Substitutions in a nanobody against a Letm1 RBD domain-containing protein

The starting design is a 124-residue nanobody that sits against a mostly helical surface of a Letm1 RBD domain-containing protein from Hypocreomycetidae, possibly a single domain of it. All structures and binding effects here come from computation, not from experiment.

Target: MVGAHVKGNLRMVFLDGDDRLLRRDGGLAALEPEEVRIACAERGVDVLGKGDGELRQRLGDWLRLTADEDPADRRRRMTVLLTTRVDNWPTTSNFALPEWHL

Starting design: QVQLQESGGGLEQAGDSLRLSCAASGLTISTYTMGWFRQAPGKEREFVAYIRWEIDSTYYTNSVKGRFTISRDNAKNTVYLQMNSLKPEDTAVYYCARNRPDYPAYRLRGYDYWGQGTQVTVSS

Here is the predicted structure of the unmutated complex.
């Protein structure tokens, strides 16, 4: 039904909604290891063979790097992370944002 | 009255295919994340797959990825699990479940309505 561009945008809307619920409900500490693994995989993190501690660090990085009060900027941040290898994610939240998002 | 009814289980040989169905009544599956879980004898119930309501985005546990496909037919209010390349390790009771809309899709404690289960047995 929808093209790949539209699906990419809707994916980020759903991830943003789930992340808002997670932040509301106690953050990473509220998640069991399997839940962290699922959340990581949905966000483009390769989870095969990775331990819970590493995955919690990656999910934590995602939540920190995508935080913003403006929903459009959250999606722009997600676009950067989803198009960048996990090992090359920005280390701080002040990275350059595109004028667009998916 | 909310009901989820699984069907399609049976005895299969390794390598065979099988399709499970989960017919819903009292809820509209197109407005919820729906999931499949399984419980092997003597083991805890484990997550298998889910499908999100808005764009049919799916997620699969690693042990079934590439072999199983979750899908849905909104007109029939039914969720499916197509199981290909079955292995003896897939032997379990399979359950369909609905996740709450106020829980993230990966929040496994958010699945609050469950079917009765359907038995799948895979022999060597």
């Amino acid at each position: 039904m929808v093209g790949a561009h539209v699906k990419g945008n809707l994916r980020m809307v759903f991830l943003d909604g789930d992340d808002r619920l997670l932040r509301r409900d106690g953050g990473l500490a509220a998640l069991e290891p399997e839940e962290v693994r699922i959340a990581c995989a949905e966000r483009g993190v390769d989870v095969l063979g990775k331990g819970d501690g590493e995955l919690r660090q990656r999910l934590g990085d995602w939540l920190r790097l995508t935080a913003d009060e403006d929903p459009a900027d959250r999606r722009r941040r997600m676009t950067v992370l989803l198009t960048t290898r996990v090992d090359n994610w920005p280390t701080t939240s002040n990275f350059a944002l595109p004028e667009w998002h998916l | 009255q909310v009901q989820l009814q699984e069907s399609g289980g049976g005895l299969e040989q390794a390598g065979d295919s099988l399709r499970l169905s989960c017919a819903a009544s009292g809820l509209t599956i197109s407005t919820y994340t729906m999931g499949w879980f399984r419980q092997a004898p003597g083991k805890e119930r484990e997550f298998v797959a889910y499908i999100r309501w808005e764009i049919d985005s799916t997620y699969y546990t690693n042990s079934v990825k590439g072999r199983f496909t979750i899908s849905r037919d909104n007109a029939k209010n039914t969720v499916y699990l197509q199981m290909n390349s079955l292995k003896p390790e897939d032997t379990a009771v399979y359950y369909c479940a609905r996740n709450r809309p106020d829980y993230p899709a990966y929040r496994l404690r958010g699945y609050d309505y469950w079917g009765q289960g359907t038995q799948v047995t895979v022999s060597s």

Numbering runs sequentially along each chain, without an antibody scheme. Residues named here up to 43 are the target's, and those from 47 onward are the binder's.

The binder's CDR2 loop lies against Leu10, Phe14, Ile38 and Ala41 and makes polar contacts with Asp18 and Glu42. CDR3 stretches from Asp18, Leu21 and Arg24 across to Leu31, Glu34, Glu35, Ile38 and Ala39. Framework residue Phe47 also rests on Ile38. Each mutant is made from, and compared with, the working design, the best one so far.

1. Problem: What follows from glycine in place of Asp102 in CDR3? Solution: Predicted binding is essentially unchanged. Asp102 hydrogen-bonds to target Arg24 through its backbone, whereas glycine only grazes Arg24 and Leu21. That bond appears to contribute little, and aspartate stays.

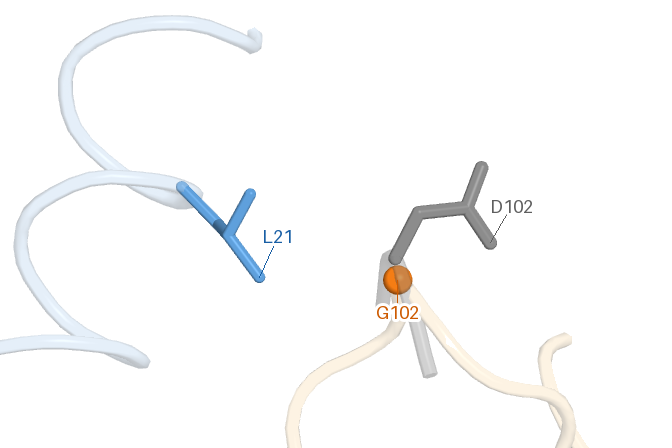
Glycine in place of Asp102 near Leu21, with the old side chain gray, the new residue orange and the target's residues blue. Throughout, dashed lines are the polar contacts of just the one model drawn; the description keeps to bonds found in a majority of the models.

2. Problem: How does leucine in place of Tyr106 in CDR3 fare? Solution: It comes out about level in the prediction. Leucine keeps tyrosine's contacts with target Leu31, Ile38 and Ala39, and trades Asp18 for Leu22, Glu35 and Glu42. Binder Ala105 and Arg107 each lose a hydrogen bond, perhaps offsetting the new packing. Tyrosine stays.

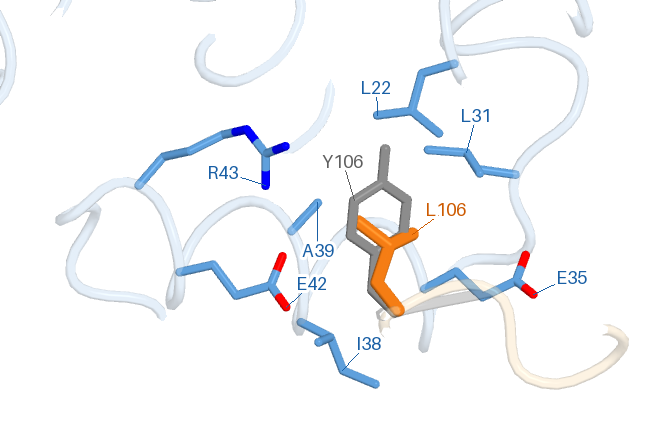
Leucine in place of Tyr106, with target Leu22, Leu31, Ile38 and Ala39.

3. Problem: What does leucine in place of Tyr50 in CDR2 do? Solution: The predicted effect is neutral. Tyrosine's hydrogen bond to target Glu42 disappears, and leucine merely brushes Ile38, so that bond seems dispensable. The substitution is not kept.

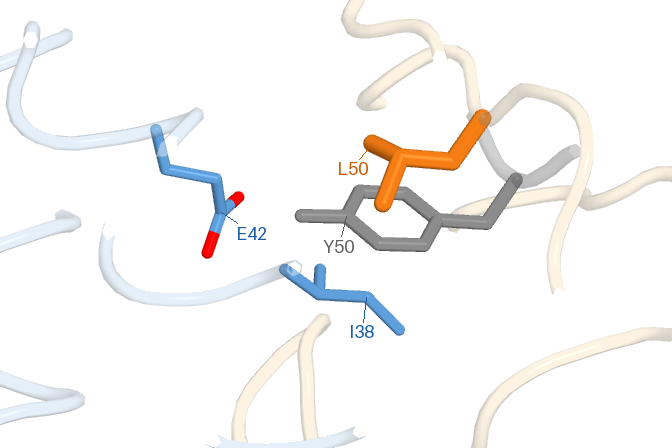
Leucine in place of Tyr50, with target Ile38 and Glu42.

4. Problem: What happens with lysine in place of Ile55 in CDR2 and alanine in place of Tyr106? Solution: Predicted binding is greatly reduced, and no reliable bound arrangement emerges. Ile55 had covered target Leu10 and Phe14, and Tyr106 the patch around Leu31 and Ile38. Disturbing two nonpolar contact sites is a plausible cause, but their shares cannot be separated. Both substitutions are dropped.

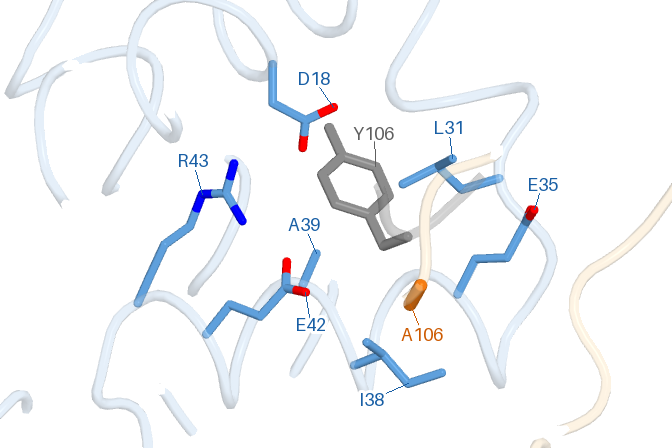
Alanine in place of Tyr106, with target Asp18, Leu31, Ile38 and Ala39.

5. Problem: How does tryptophan in place of Tyr50 compare? Solution: It comes out behind in the prediction. The ring presses against target Glu42 without tyrosine's hydrogen bond, and binder Arg107 loses its bond to Ala30 and its packing against Glu35. Since leucine also gives up the Glu42 bond and is tolerated, bulk is the likelier problem. Tyrosine stays.

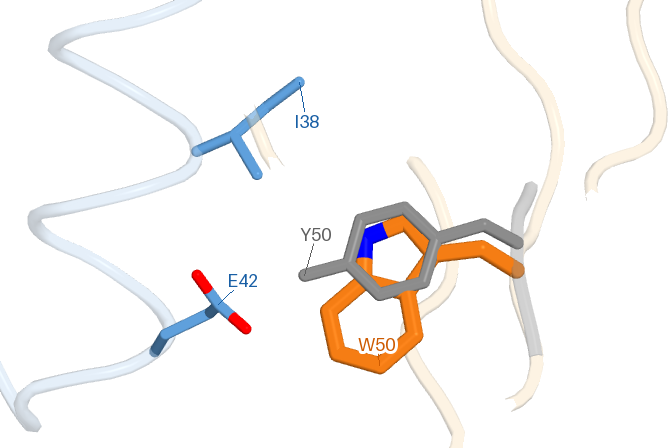
Tryptophan in place of Tyr50, with target Ile38 and Glu42.

6. Problem: What results from histidine in place of Tyr106? Solution: Predicted binding is about the same. The smaller ring still covers target Leu31, Ile38 and Ala39, which may suffice, although it leaves Asp18 and the binder's Arg52 loses its salt bridge to Glu42. The working design stands.

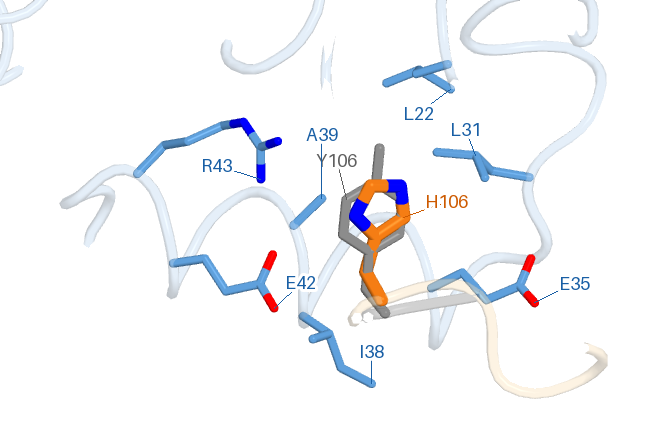
Histidine in place of Tyr106, with target Leu31, Ile38 and Ala39.

7. Problem: What is the effect of lysine in place of Tyr50? Solution: Predicted binding is improved. Lysine lays its chain against target Ile38 and forms a salt bridge with Glu42, taking over from binder Arg52. A slender, positive side chain seems to suit this acidic spot. Elsewhere, binder Ile55 reaches Arg11, Asp56 pairs with Lys7, and Tyr59 hydrogen-bonds to Glu34. This mutant becomes the working design.

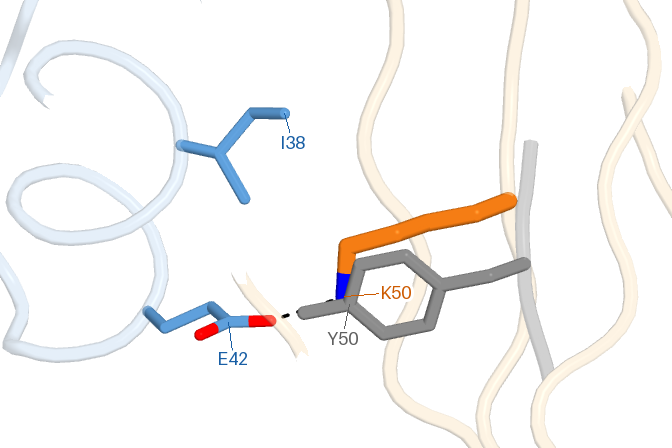
Lysine in place of Tyr50, with target Ile38 and Glu42.

8. Problem: How does histidine in place of Tyr59 in CDR2 fare? Solution: The predicted effect is negative. Histidine still meets target Ile38 and Ala41, but loses the contact with Arg37 and the hydrogen bond to Glu34. The shorter ring probably covers too little of this helix, and tyrosine is retained.

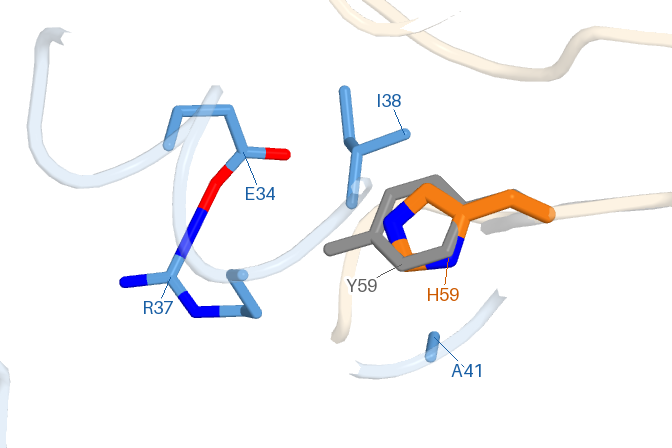
Histidine in place of Tyr59, with target Glu34, Arg37, Ile38 and Ala41.

9. Problem: What comes of aspartate in place of Glu54 in CDR2? Solution: Predicted binding is reduced. Aspartate keeps the contact with target Phe14 and adds Leu10, while binder Trp53 also reaches Phe14. These added contacts do not explain the decline. Glutamate stays.

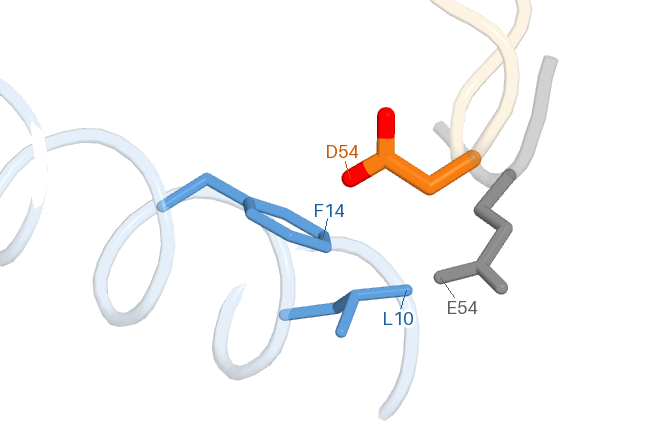
Aspartate in place of Glu54, with target Leu10 and Phe14.

10. Problem: What does tyrosine in place of Pro104 in CDR3 do? Solution: It falls far behind in the prediction. Proline rests on target Asp18 and Leu21; tyrosine leaves Asp18 and hydrogen-bonds to Asp25 and the backbone of Leu21 and Leu22. Those bonds cannot account for the loss, which may reflect proline's role in holding the loop's shape. Proline stays.

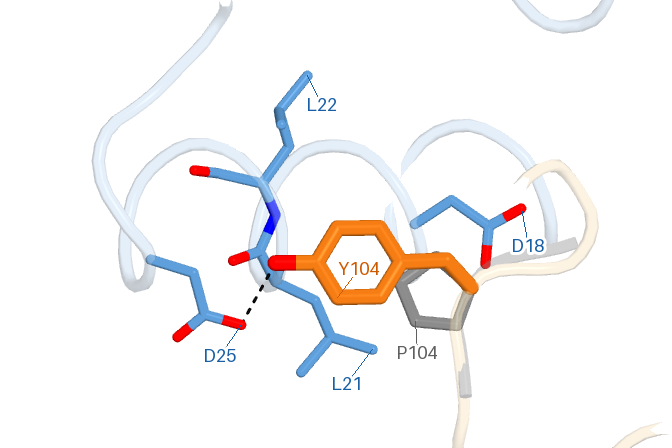
Tyrosine in place of Pro104, with target Asp18, Leu21, Leu22 and Asp25.

11. Problem: How does tyrosine in place of Leu108 in CDR3 compare? Solution: Predicted binding is sharply reduced, and the model settles on no trustworthy placement. Leucine fits against target Glu34, Glu35 and Ile38, with a backbone hydrogen bond to Glu35. A large ring may not fit that space, so leucine remains.

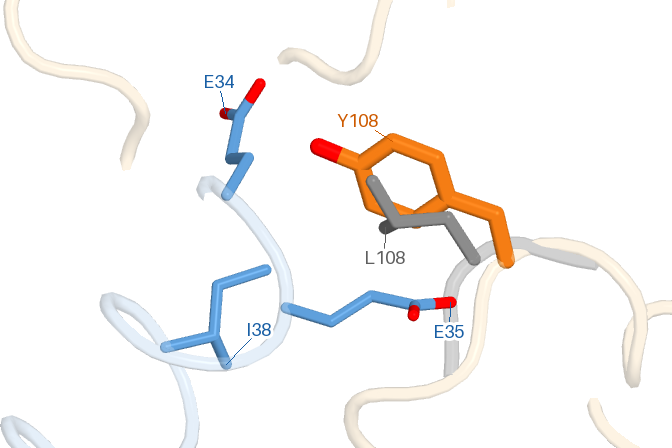
Tyrosine in place of Leu108, with target Glu34, Glu35 and Ile38.

12. Problem: What happens with lysine in place of Leu108? Solution: The predicted effect is strongly negative. Lysine keeps the backbone bond and forms salt bridges with target Glu32 and Glu34, but gives up leucine's packing, including that against Ile38. Charge pairing apparently cannot replace this close fit. The mutant is set aside.

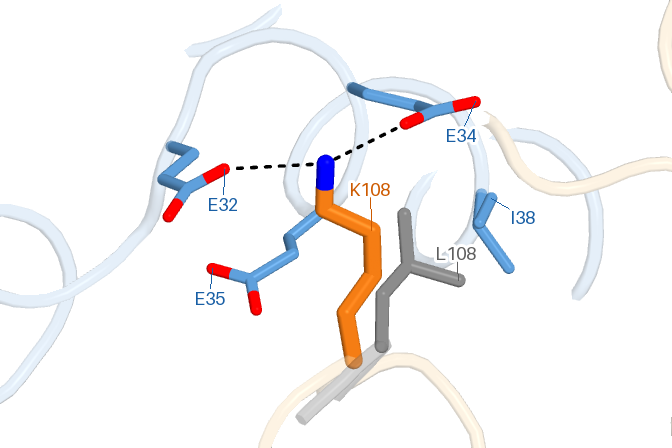
Lysine in place of Leu108, with target Glu32, Glu34, Glu35 and Ile38.

13. Problem: What follows from methionine in place of Tyr106? Solution: It comes out ahead in the prediction. Methionine keeps target Leu31, Ile38 and Ala39 and adds Glu35, while giving up Asp18 and Leu22; binder Tyr59 also loses its bond to Glu34. A flexible nonpolar chain may fit this patch well, though the contacts alone do not explain why leucine earlier brought no gain. Methionine joins Lys50 in the working design.

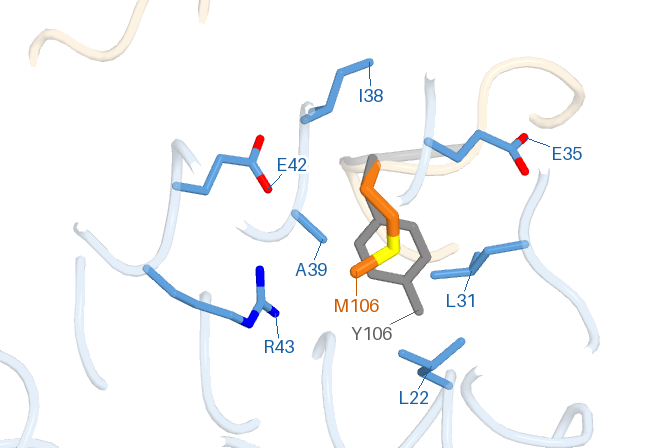
Methionine in place of Tyr106, with target Leu31, Glu35, Ile38 and Ala39.

14. Problem: How does lysine in place of Arg107 in CDR3 fare? Solution: Predicted binding is practically unchanged. Lysine preserves the packing against target Leu31 and Glu35 and the salt bridge to Glu35, and adds a hydrogen bond to the Ala30 backbone. Either long, positive side chain seems to serve. Arginine stays.

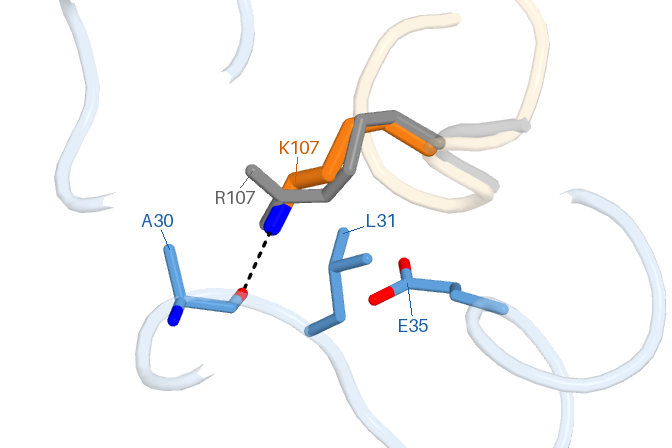
Lysine in place of Arg107, with target Ala30, Leu31 and Glu35.

15. Problem: What results from isoleucine in place of Asp56 in CDR2 and leucine in place of Met106? Solution: Predicted binding is greatly reduced. Aspartate's salt bridge to target Lys7 vanishes, and isoleucine finds no lasting partner. Leucine gains Leu22 but loses Ile38. Either substitution could contribute, and neither is kept.

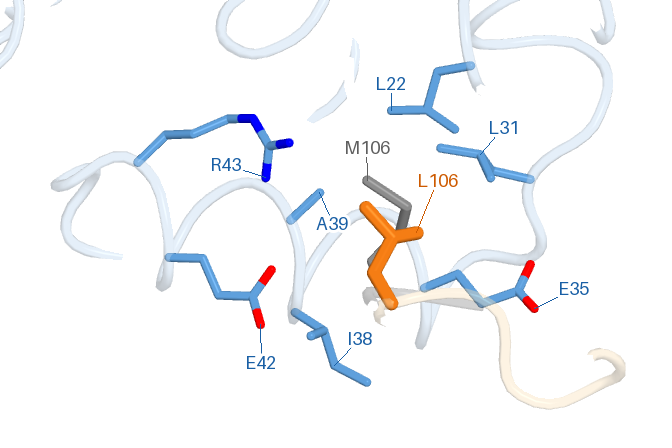
Leucine in place of Met106, with target Leu22, Leu31, Ile38 and Ala39.

16. Problem: With Met106 present, what does tyrosine in place of Leu108 do? Solution: The mutant comes out far behind in the prediction. Tyrosine touches target Glu34 and keeps the backbone bond to Glu35, but no longer packs against Glu35 or Ile38. Binder framework residue Thr61 also loses its hydrogen bond to Glu34. A poor fit again seems likely, and leucine stays.

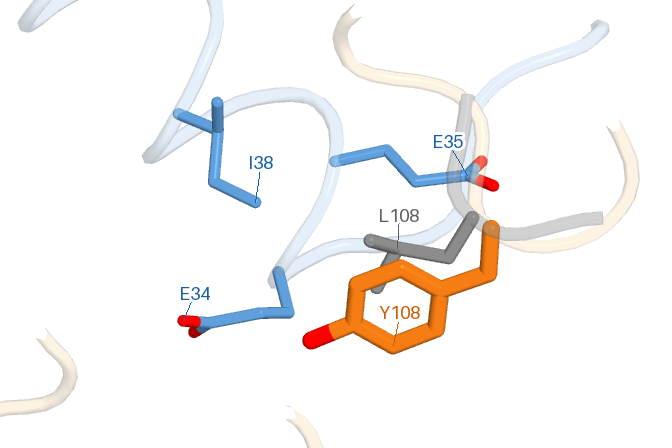
Tyrosine in place of Leu108, with target Glu34, Glu35 and Ile38.

17. Problem: In the same working design, how does lysine in place of Leu108 compare? Solution: The predicted effect is heavily negative. Lysine pairs with target Glu32 and keeps the backbone bond, but leucine's packing is gone. Both replacements at this position abandon Ile38, which suggests that this nonpolar contact matters. Leucine is retained.

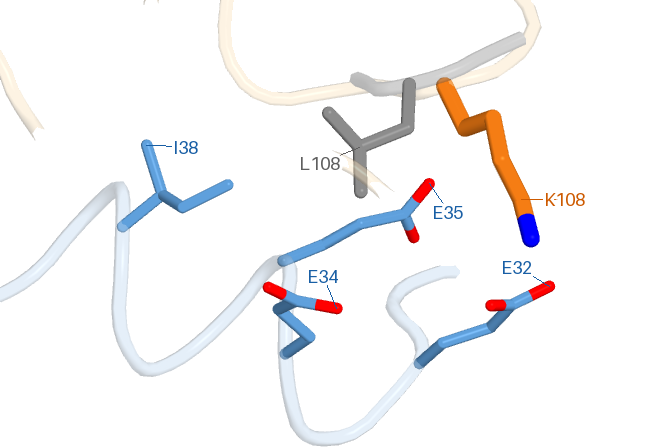
Lysine in place of Leu108, with target Glu32, Glu34, Glu35 and Ile38.

18. Problem: What comes of threonine in place of Tyr103 and serine in place of Ala105, both in CDR3? Solution: Predicted binding is improved. Threonine, like tyrosine, only skims target Asp18 and Leu21. Serine keeps alanine's backbone bond to Asp18, adds a side-chain hydrogen bond to it and touches Phe14, while binder Asp102 regains its backbone bond to Arg24. Serine's hydroxyl offers a plausible explanation, but neither substitution is tested alone. Both are carried forward.

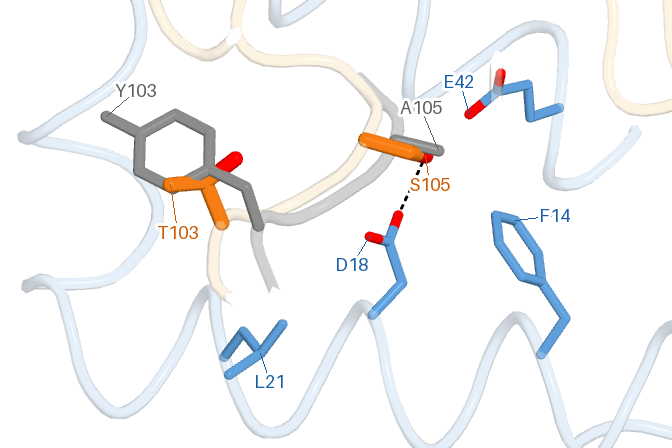
Threonine in place of Tyr103 and serine in place of Ala105, with target Phe14, Asp18 and Leu21.

The best design overall carries Lys50, Thr103, Ser105 and Met106. Its predicted binding is far better than the starting design's, and its interface is modelled with confidence.

Final design: QVQLQESGGGLEQAGDSLRLSCAASGLTISTYTMGWFRQAPGKEREFVAKIRWEIDSTYYTNSVKGRFTISRDNAKNTVYLQMNSLKPEDTAVYYCARNRPDTPSMRLRGYDYWGQGTQVTVSS

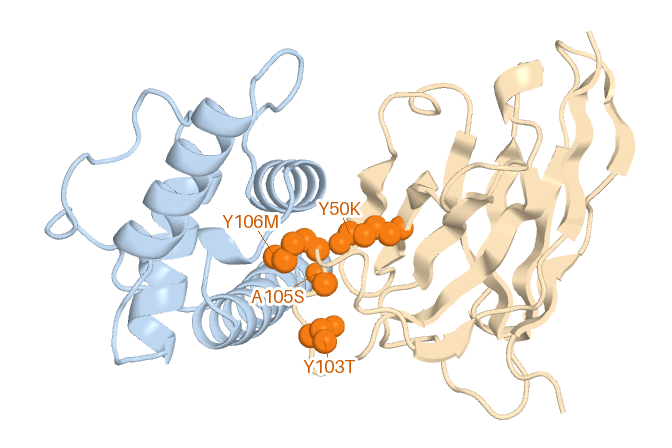
The whole final complex, with the target pale blue, the binder pale orange and the side chains that differ from the start as orange spheres.

Against this target, the predictions favor close nonpolar packing around Leu31, Ile38 and Ala39, supplied by the binder's Met106 and Leu108, with Tyr59 covering Ile38 and Ala41. They favor lysine at 50 facing target Glu42, either arginine or lysine at 107 facing Glu35, proline at 104 and glutamate at 54. Ile55 over target Leu10 and Phe14, Asp56 opposite Lys7, and Ser105 beside Asp18 together with Thr103 also belong to the favored design, though the evidence for them comes only from paired substitutions.

The predictions disfavor tryptophan at 50, aspartate at 54, histidine at 59 and, most strongly, tyrosine at 104 and tyrosine or lysine at 108. They favor new hydrogen bonds and salt bridges only where the existing fit is preserved.